Researcher: A tryptophan stands out at this site, on a loop beside a helix and the strands of the target, a stress-response A/B barrel domain-containing protein from Bacteroidia. The binder is a 68-residue minibinder.

The target is: MKNAPSDVLVHHVYFWLHEPDSPDAREQMQRALEELSTIETIRYAHLGVPAATESRDVVDHSYTYSLMLFFDSKEDQDSYQIDSQHLQFVEENQHLWERVIVYDSVKW

The starting binder is: GEVLTETDENVMFAFKEASLKYTAEEAVEILERLAKENGDKYAMKYVRILKKKNSREMETFIALLFYL

Modelled complex:
Amino acid sequence: MKNAPSDVLVHHVYFWLHEPDSPDAREQMQRALEELSTIETIRYAHLGVPAATESRDVVDHSYTYSLMLFFDSKEDQDSYQIDSQHLQFVEENQHLWERVIVYDSVKW
Amino acid sequence: GEVLTETDENVMFAFKEASLKYTAEEAVEILERLAKENGDKYAMKYVRILKKKNSREMETFIALLFYL
């Protein structure tokens, strides 16, 4: 008996903006992330900022935005990566951030 | 957003694969060749953008395109 196929992939991106206190930069970034999250192959999206949790050595509140995307497969993520909305997101907005980190994970 | 044709998708996937194997400059040369062979105006847009960049900027942009 075969398990149901599922390659749930979590694509989690943290952005540090050059000017994290700029209202204009934040407005542009938030609109861009919202538009990006409409790409059809995305199953679920969480768009966030650092939560107001306790400051501890293991808690990194230094990022500006968090983008967490769920895909049903690696193929769906590959399609997202070359989607014209994703390419446009990078082209138009990369000047806003000074640092990004990507963590991709799959179900164990 | 813009709907990509099957040709657009194939060219951009080949570019992604090239970027994993070759230098950024070599991968852009491959992208240009494929875009011209296929008359792919969408891919030619990225050839033009990438050719304006120095090597470090090119590597960074490619990484963002395919891994962000």

Modeller: That is the target's Trp97. All the structures and binding outcomes here are computer predictions, not measurements. Each mutant is compared with the reference, the best design so far.

Researcher: What does L68F do? The binder's terminal Leu68 rests against the target's Val13, Phe15, Phe89, Trp97 and Val100, and its backbone hydrogen-bonds to His11 and Tyr80.

Modeller: It is computed to be strongly unfavorable. The model cannot place the mutant with confidence. A rigid phenyl ring may be too bulky for this hydrophobic pocket.

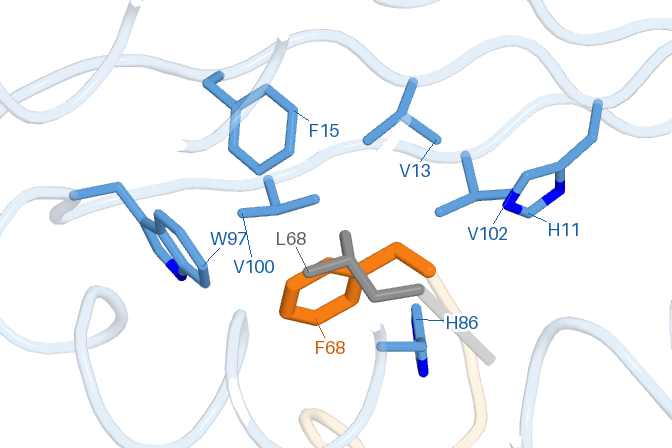
L68F near the target's Val13, Phe15 and Trp97, with the old side chain gray, the new one orange and target residues blue. Here and below, any dashes link polar atoms that lie close in one sampled model; the text counts only contacts that most of the models share.

Researcher: Take F13L, Y46R and F66Y together. The binder's Phe13 and Phe66 lean on the target's Ile82, and Tyr46 on its Leu87.

Modeller: The set is computed to be unfavorable. Leu13 only grazes the target's Asp78, Arg46 meets its Ser84 and Leu87, and Tyr66 keeps Ile82 while adding a backbone hydrogen bond to Gln81. The binder's Lys45 loses its salt bridge to the target's Glu91. Thinner cover on Ile82 may contribute, but no swap can be singled out.

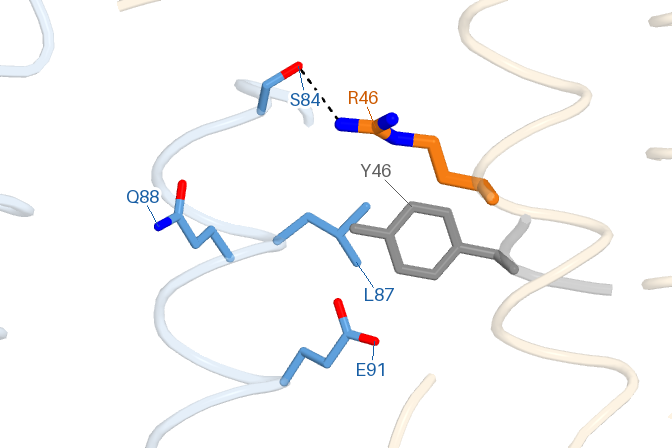
Y46R beside the target's Ser84, Leu87 and Glu91.

Researcher: And I49Y? Ile49, in the binder's third helix, lies against the target's Glu91.

Modeller: That comes out unfavorable in the computation. Tyr49 leaves Glu91 and just brushes the target's Gln94, suggesting that the ring fits less well than the compact isoleucine.

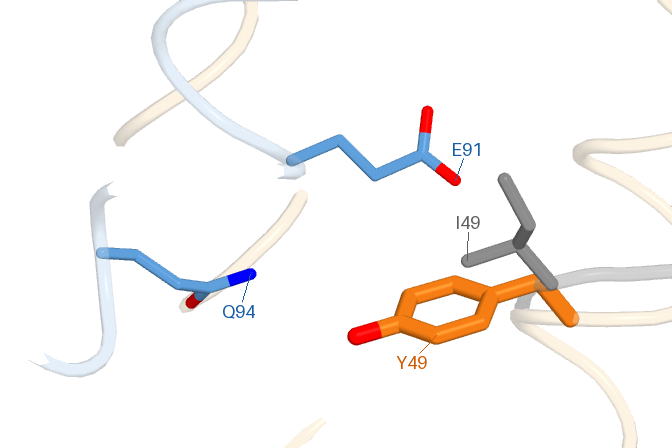
I49Y with the target's Glu91 and Gln94.

Researcher: In the fourth helix, Leu65 touches the target's Leu87 and Val90, with a backbone hydrogen bond to His86. What about L65Y?

Modeller: The swap is computed to be about neutral. Tyr65 reaches the target's Gln81 and Ile82, hydrogen-bonding to the latter's backbone, but gives up Val90. The Lys45 salt bridge also goes, so gains and losses may cancel.

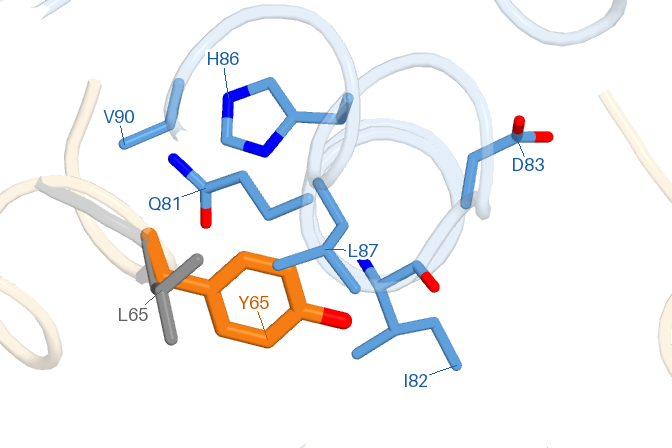
L65Y among the target's Gln81, Ile82, His86, Leu87 and Val90.

Researcher: Consider E9K, N10D and R56K. Glu9 sits against the target's Ile82, while the binder's Asn10 and Arg56 have no lasting target contact.

Modeller: Together they are computed to be strongly favorable, and this mutant becomes the reference. Lys9 stays on Ile82, and the other two remain off the interface. The binder's Leu4 joins Ile82, Tyr42 hydrogen-bonds to that residue's backbone, and Lys45 trades its salt bridge for contact with the target's Leu87. The binder may be seated better, though credit belongs to the group.

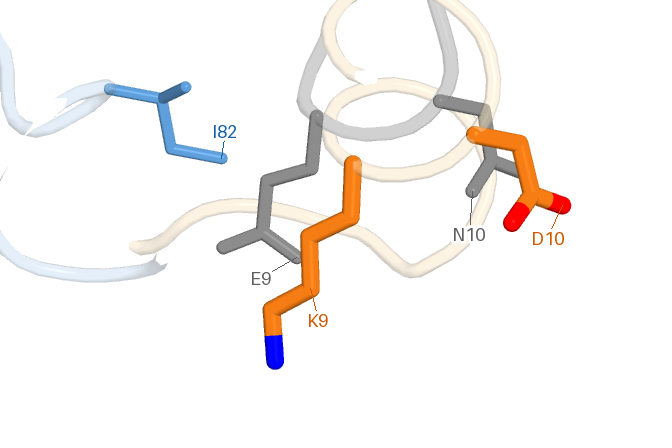
E9K and N10D, with the target's Ile82.

Researcher: How does T23S fare? Thr23 is in a binder loop and makes no steady contact with the target.

Modeller: It is computed to be highly unfavorable. Ser23 is also off the interface, yet the newly gained contacts of the binder's Leu4, Tyr42 and Lys45 disappear. An effect through the binder's fold is possible, but local contacts don't explain it.

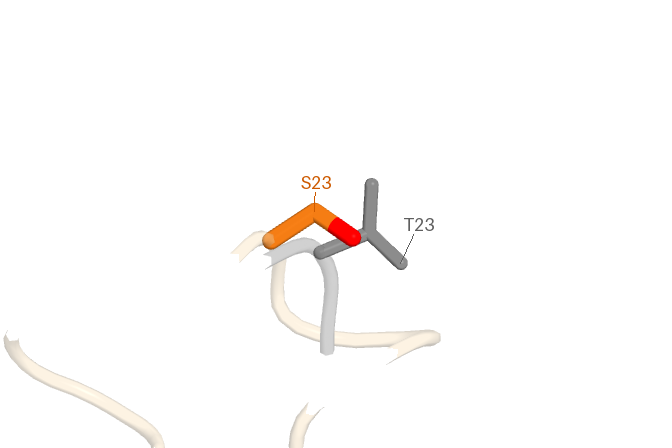
T23S, with no target residue near enough to draw.

Researcher: Now Y42K, F61L and L68H. Tyr42 hydrogen-bonds to the target's backbone at Ile82 and Ser84, Phe61 covers its Leu87, Val90 and Glu91, and Leu68 occupies the pocket.

Modeller: The computed effect is very unfavorable, and no reliable binding arrangement emerges. Losing two aromatic rings and putting a polar group in the pocket could each contribute.

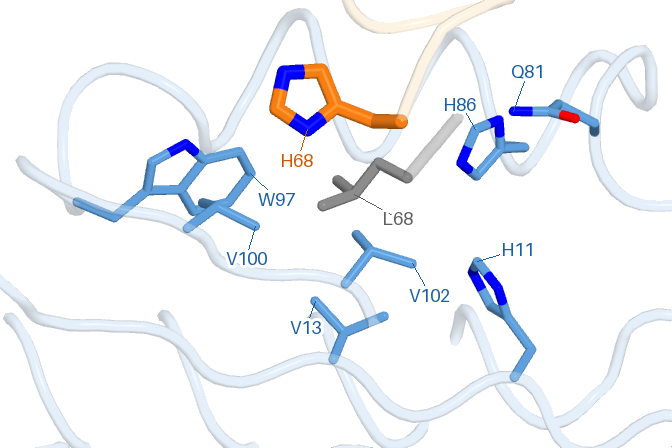
L68H near the target's His11, Val13 and Trp97.

Researcher: What of A63L? Ala63 belongs to the binder's fourth helix and has no persistent target contact.

Modeller: This is computed to be favorable and is carried into the reference. Leu63 gains no steady target contact, so the interface offers no explanation. It might brace the helix that presents the binder's Phe61, Leu64 and Leu65.

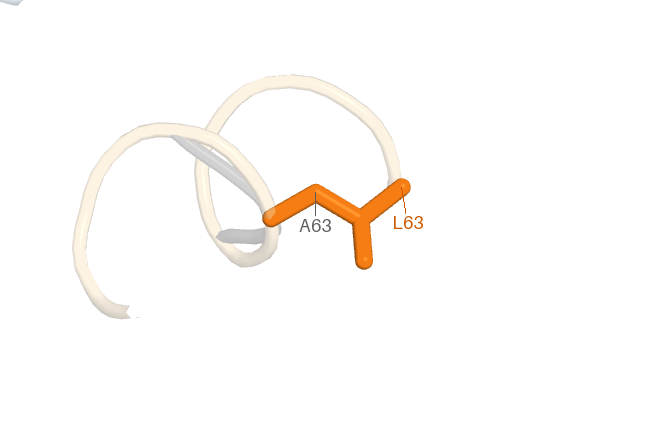
A63L, with no target residue within drawing range.

Researcher: Suppose those three change, as F61W, L64V and L65M. Phe61 spans the target's Leu87, Val90 and Glu91, Leu64 touches its Val90 and Gln94, and Leu65 its Leu87.

Modeller: By computation, that is markedly unfavorable. Trp61 merely skims the target's Gln94, Val64 retains only Val90, and Met65 stays on Leu87. The binder's Leu68 also loses the target's Phe89. All the replacements are hydrophobic, so shape probably matters along this face.

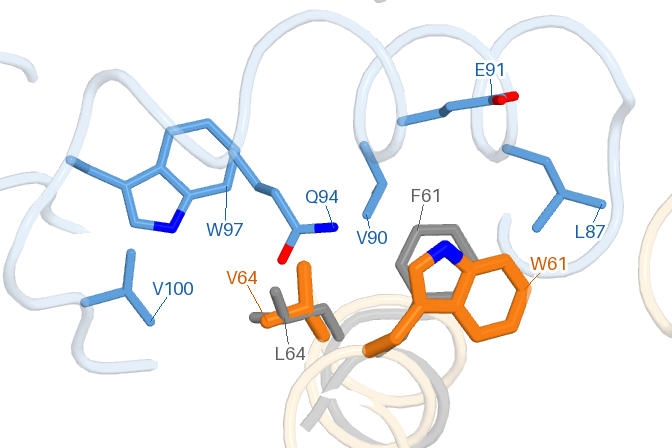
L64V and F61W facing the target's Leu87, Val90, Gln94 and Trp97.

Researcher: Tyr67 hydrogen-bonds through its backbone to the target's Gln81. What happens with Y67F?

Modeller: Removing the hydroxyl is computed to be sharply unfavorable. Phe67 loses that bond and makes only faint contact with the target's His11, Gln81 and Val102. Since the bond came from the backbone, the hydroxyl may help indirectly, by positioning the end of the chain.

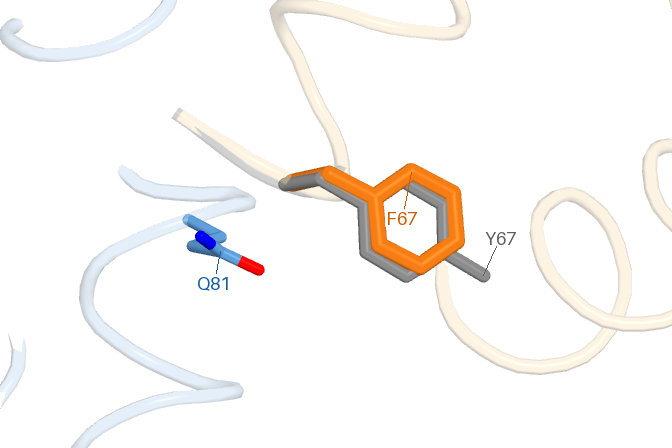
Y67F next to the target's Gln81.

Researcher: Then Y46I, F66R and L68I? Tyr46 now hydrogen-bonds to the target's Ile82 backbone and touches Leu87, Phe66 grazes its Gln81 and Ile82, and Leu68 is in the pocket.

Modeller: The combination is computed to be strongly unfavorable. Ile46 keeps only the target's Leu87, and Arg66 forms a backbone bond to its Gln81. Ile68 loses the target's Val13 and the backbone bonds to Gln81 and His86. Branching near the backbone may shift the terminus, although the other swaps could be responsible.

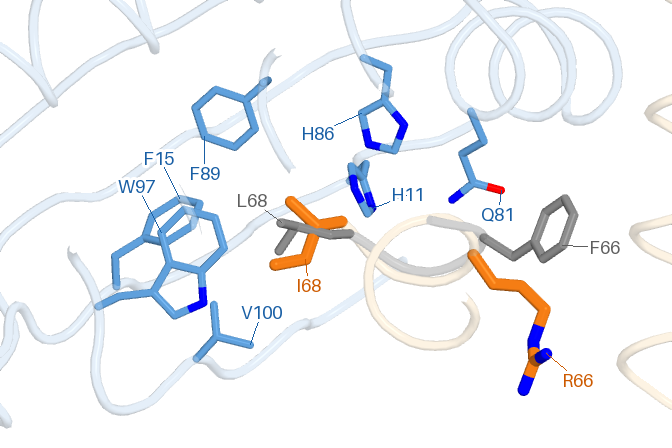
L68I and F66R with the target's His11, Phe15, Gln81 and Trp97.

Researcher: What about Y46D, F66L and Y67D? The old side chains are all aromatic, with Tyr46 at the target's Ile82 and Leu87, Phe66 lightly at its Gln81 and Ile82, and Tyr67 bonded to Gln81.

Modeller: Their computed effect is heavily unfavorable, leaving no dependable model of the complex. Carboxylates are costly to bury and may suit this surface poorly, but the swaps cannot be separated.

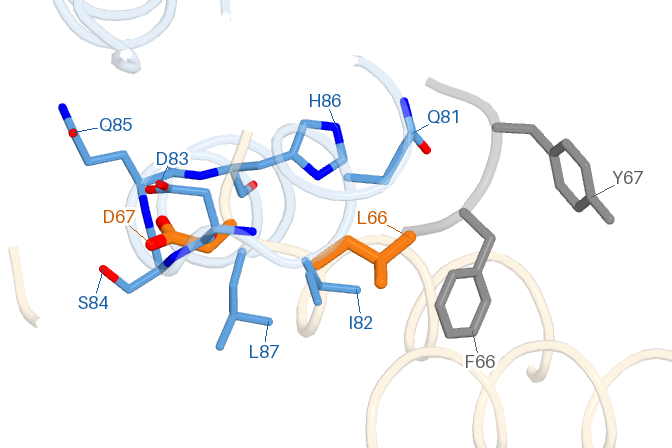
Y67D and F66L laid onto the earlier design's pose, near the target's Gln81, Ile82 and Leu87.

Researcher: And Y46R alone, replacing the tyrosine that touches the target's Leu87 and bonds to its Ile82 backbone?

Modeller: It is computed to be very unfavorable. Arg46 keeps Leu87 but not the hydrogen bond. The binder's Tyr42 loses its bond to the target's Ser84, and Leu68 its bond to Tyr80. A long, charged side chain may unsettle this hydrophobic patch.

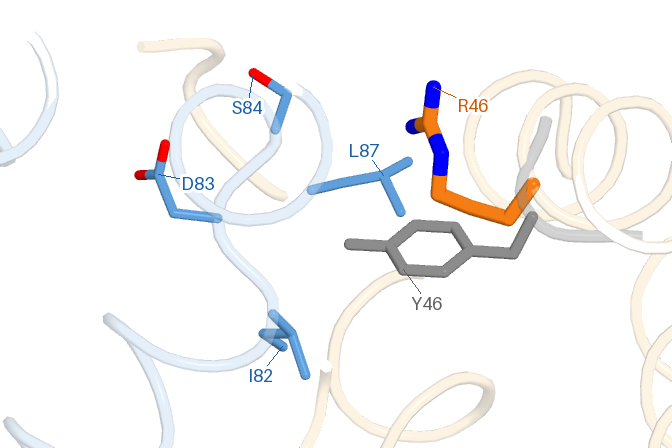
Y46R by the target's Ile82, Ser84 and Leu87.

Researcher: Take F13M, Y42F and F66Y. Phe13 covers the target's Asp78 and Ile82, Tyr42 bonds to its backbone at Ile82 and Ser84, and Phe66 brushes Gln81 and Ile82.

Modeller: Strongly unfavorable is the computed result. Met13 scarcely reaches the target's Asp78, Phe42 rests on its Leu87 without those hydrogen bonds, and Tyr66 lies against Ile82. Losing the hydroxyl at position 42 is one plausible cause, and losing the ring at 13 another.

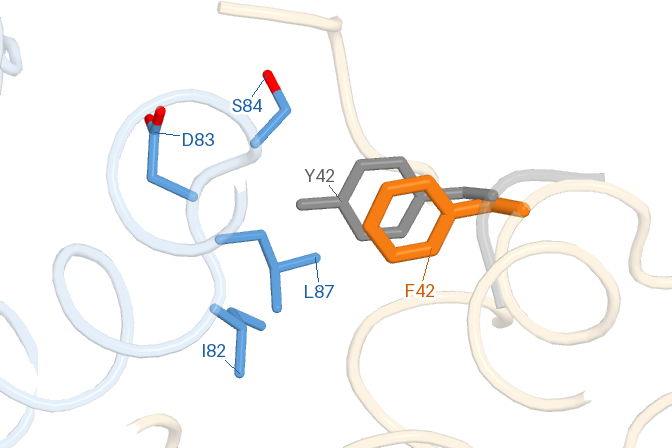
Y42F near the target's Ile82, Ser84 and Leu87.

Researcher: What does F66Y do by itself, given Phe66's light contact with the target's Gln81 and Ile82?

Modeller: The swap is computed to be unfavorable. Tyr66 makes the same glancing contacts, so they don't account for the difference.

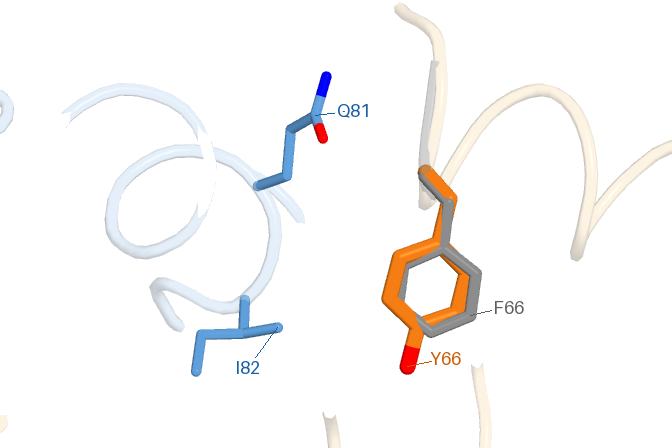
F66Y beside the target's Gln81 and Ile82.

Researcher: How about Y46V? Tyr46 still has its contact with the target's Leu87 and its bond to the Ile82 backbone.

Modeller: Valine is computed to be favorable and enters the reference. It gives up the bond but keeps Leu87, while the binder's Tyr42 gains Leu87 and Glu2 settles against the target's Ser84. A small nonpolar residue may leave its neighbors room. Arginine lost the same bond, so its charge or length was more likely the trouble.

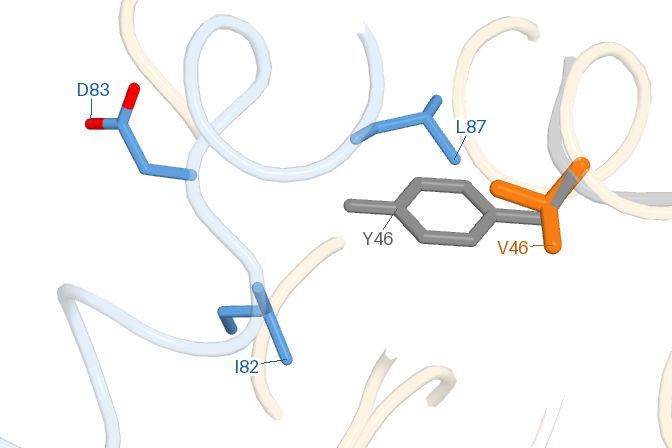
Y46V with the target's Ile82, Asp83 and Leu87.

Researcher: Glu2, in the binder's opening loop, touches the target's Ser84 and bonds to it through the backbone. What about E2M?

Modeller: Computed binding is essentially unchanged, and Glu2 stays. Met2 loses the packing but keeps the backbone bond, which probably asks little of the side chain.

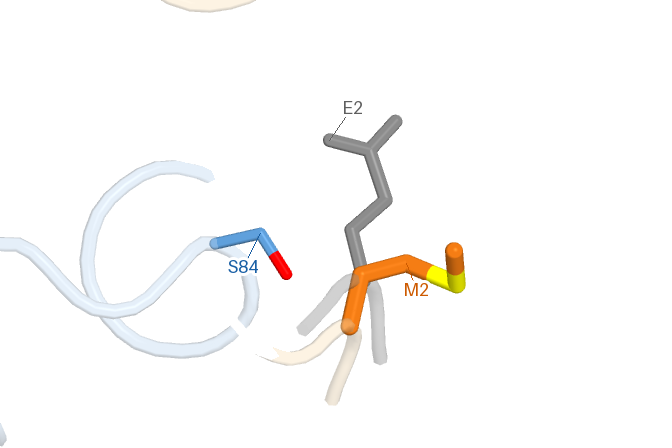
E2M next to the target's Ser84.

Researcher: Consider L64M, F66Y and Y67K. Leu64 meets the target's Val90 and Gln94, Phe66 skims its Gln81 and Ile82, and Tyr67 has the backbone bond to Gln81.

Modeller: These are computed to be highly unfavorable together. Met64 moves to the target's Trp97, and Tyr66 bonds to its Gln81 while Lys67 no longer does. The binder's Phe13 also leaves the target's Asp78 and Ile82. The result fits the earlier single swaps at 66 and 67, without isolating either.

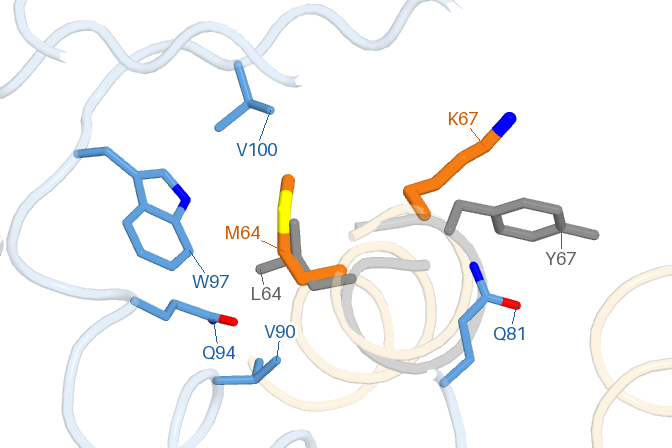
L64M and Y67K near the target's Gln81, Val90 and Trp97.

Researcher: And L68A? Leu68 contacts the target's Val13, Phe15, Phe89, Trp97 and Val100, with backbone bonds to His11, Tyr80, Gln81 and His86.

Modeller: It is computed to make little difference, so Leu68 remains. Ala68 loses the pocket packing but keeps the bonds to the target's His11, Gln81 and His86. The binder's Leu64 shifts from the target's Val90 to Trp97 and Val100, perhaps compensating. The terminal backbone may matter more than filling the pocket.

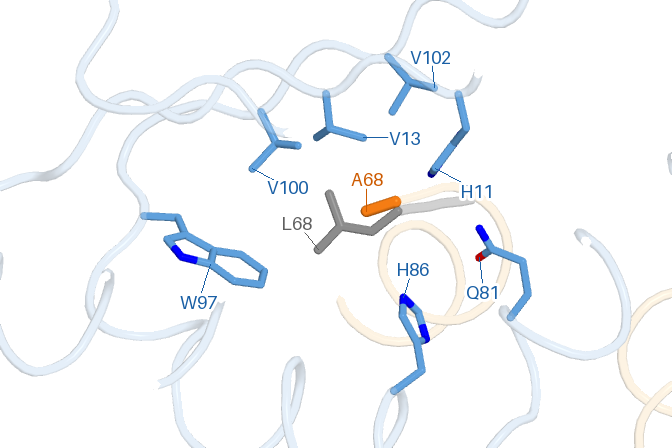
L68A among the target's His11, Gln81, His86 and Trp97.

Researcher: Which design is best overall?

Modeller: The one carrying E9K, N10D, Y46V, R56K and A63L, whose interface is confidently modelled and whose predicted binding is far better than at the start.

Its sequence is: GEVLTETDKDVMFAFKEASLKYTAEEAVEILERLAKENGDKYAMKVVRILKKKNSKEMETFILLLFYL

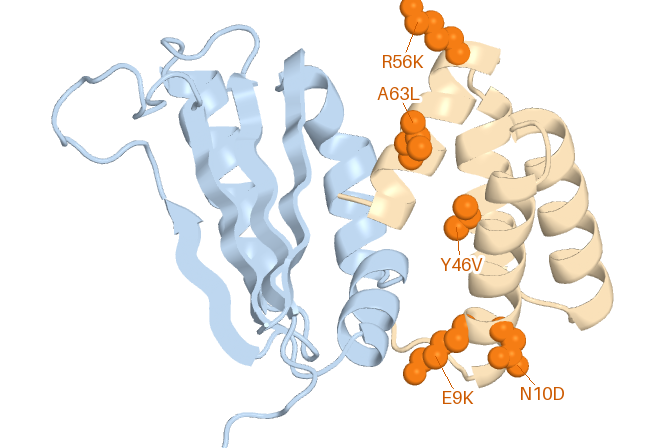
The final complex, with the target pale blue, the binder pale orange and side chains that differ from the start as orange spheres.

Researcher: What does this target want from a binder?

Modeller: The predictions favor close, largely nonpolar cover of its Ile82, Leu87 and Val90. The binder's Leu4, Lys9, Met12 and Phe13 surround Ile82, while Val46, Ile49, Phe61, Leu64 and Leu65 line the Leu87 and Val90 face. Position 46 does best with a small hydrophobic side chain, and 65 also tolerates tyrosine. The models favor tyrosine at 67 and, less certainly, at 42, where it bonds to the target's backbone. At 68 they accept leucine or alanine, with the backbone bonded to the target's His11, Gln81 and His86. Off the interface, they prefer Thr23 and Leu63.

The predictions argue against phenylalanine at 67 or 68, arginine at 46, and tyrosine at 49 or 66.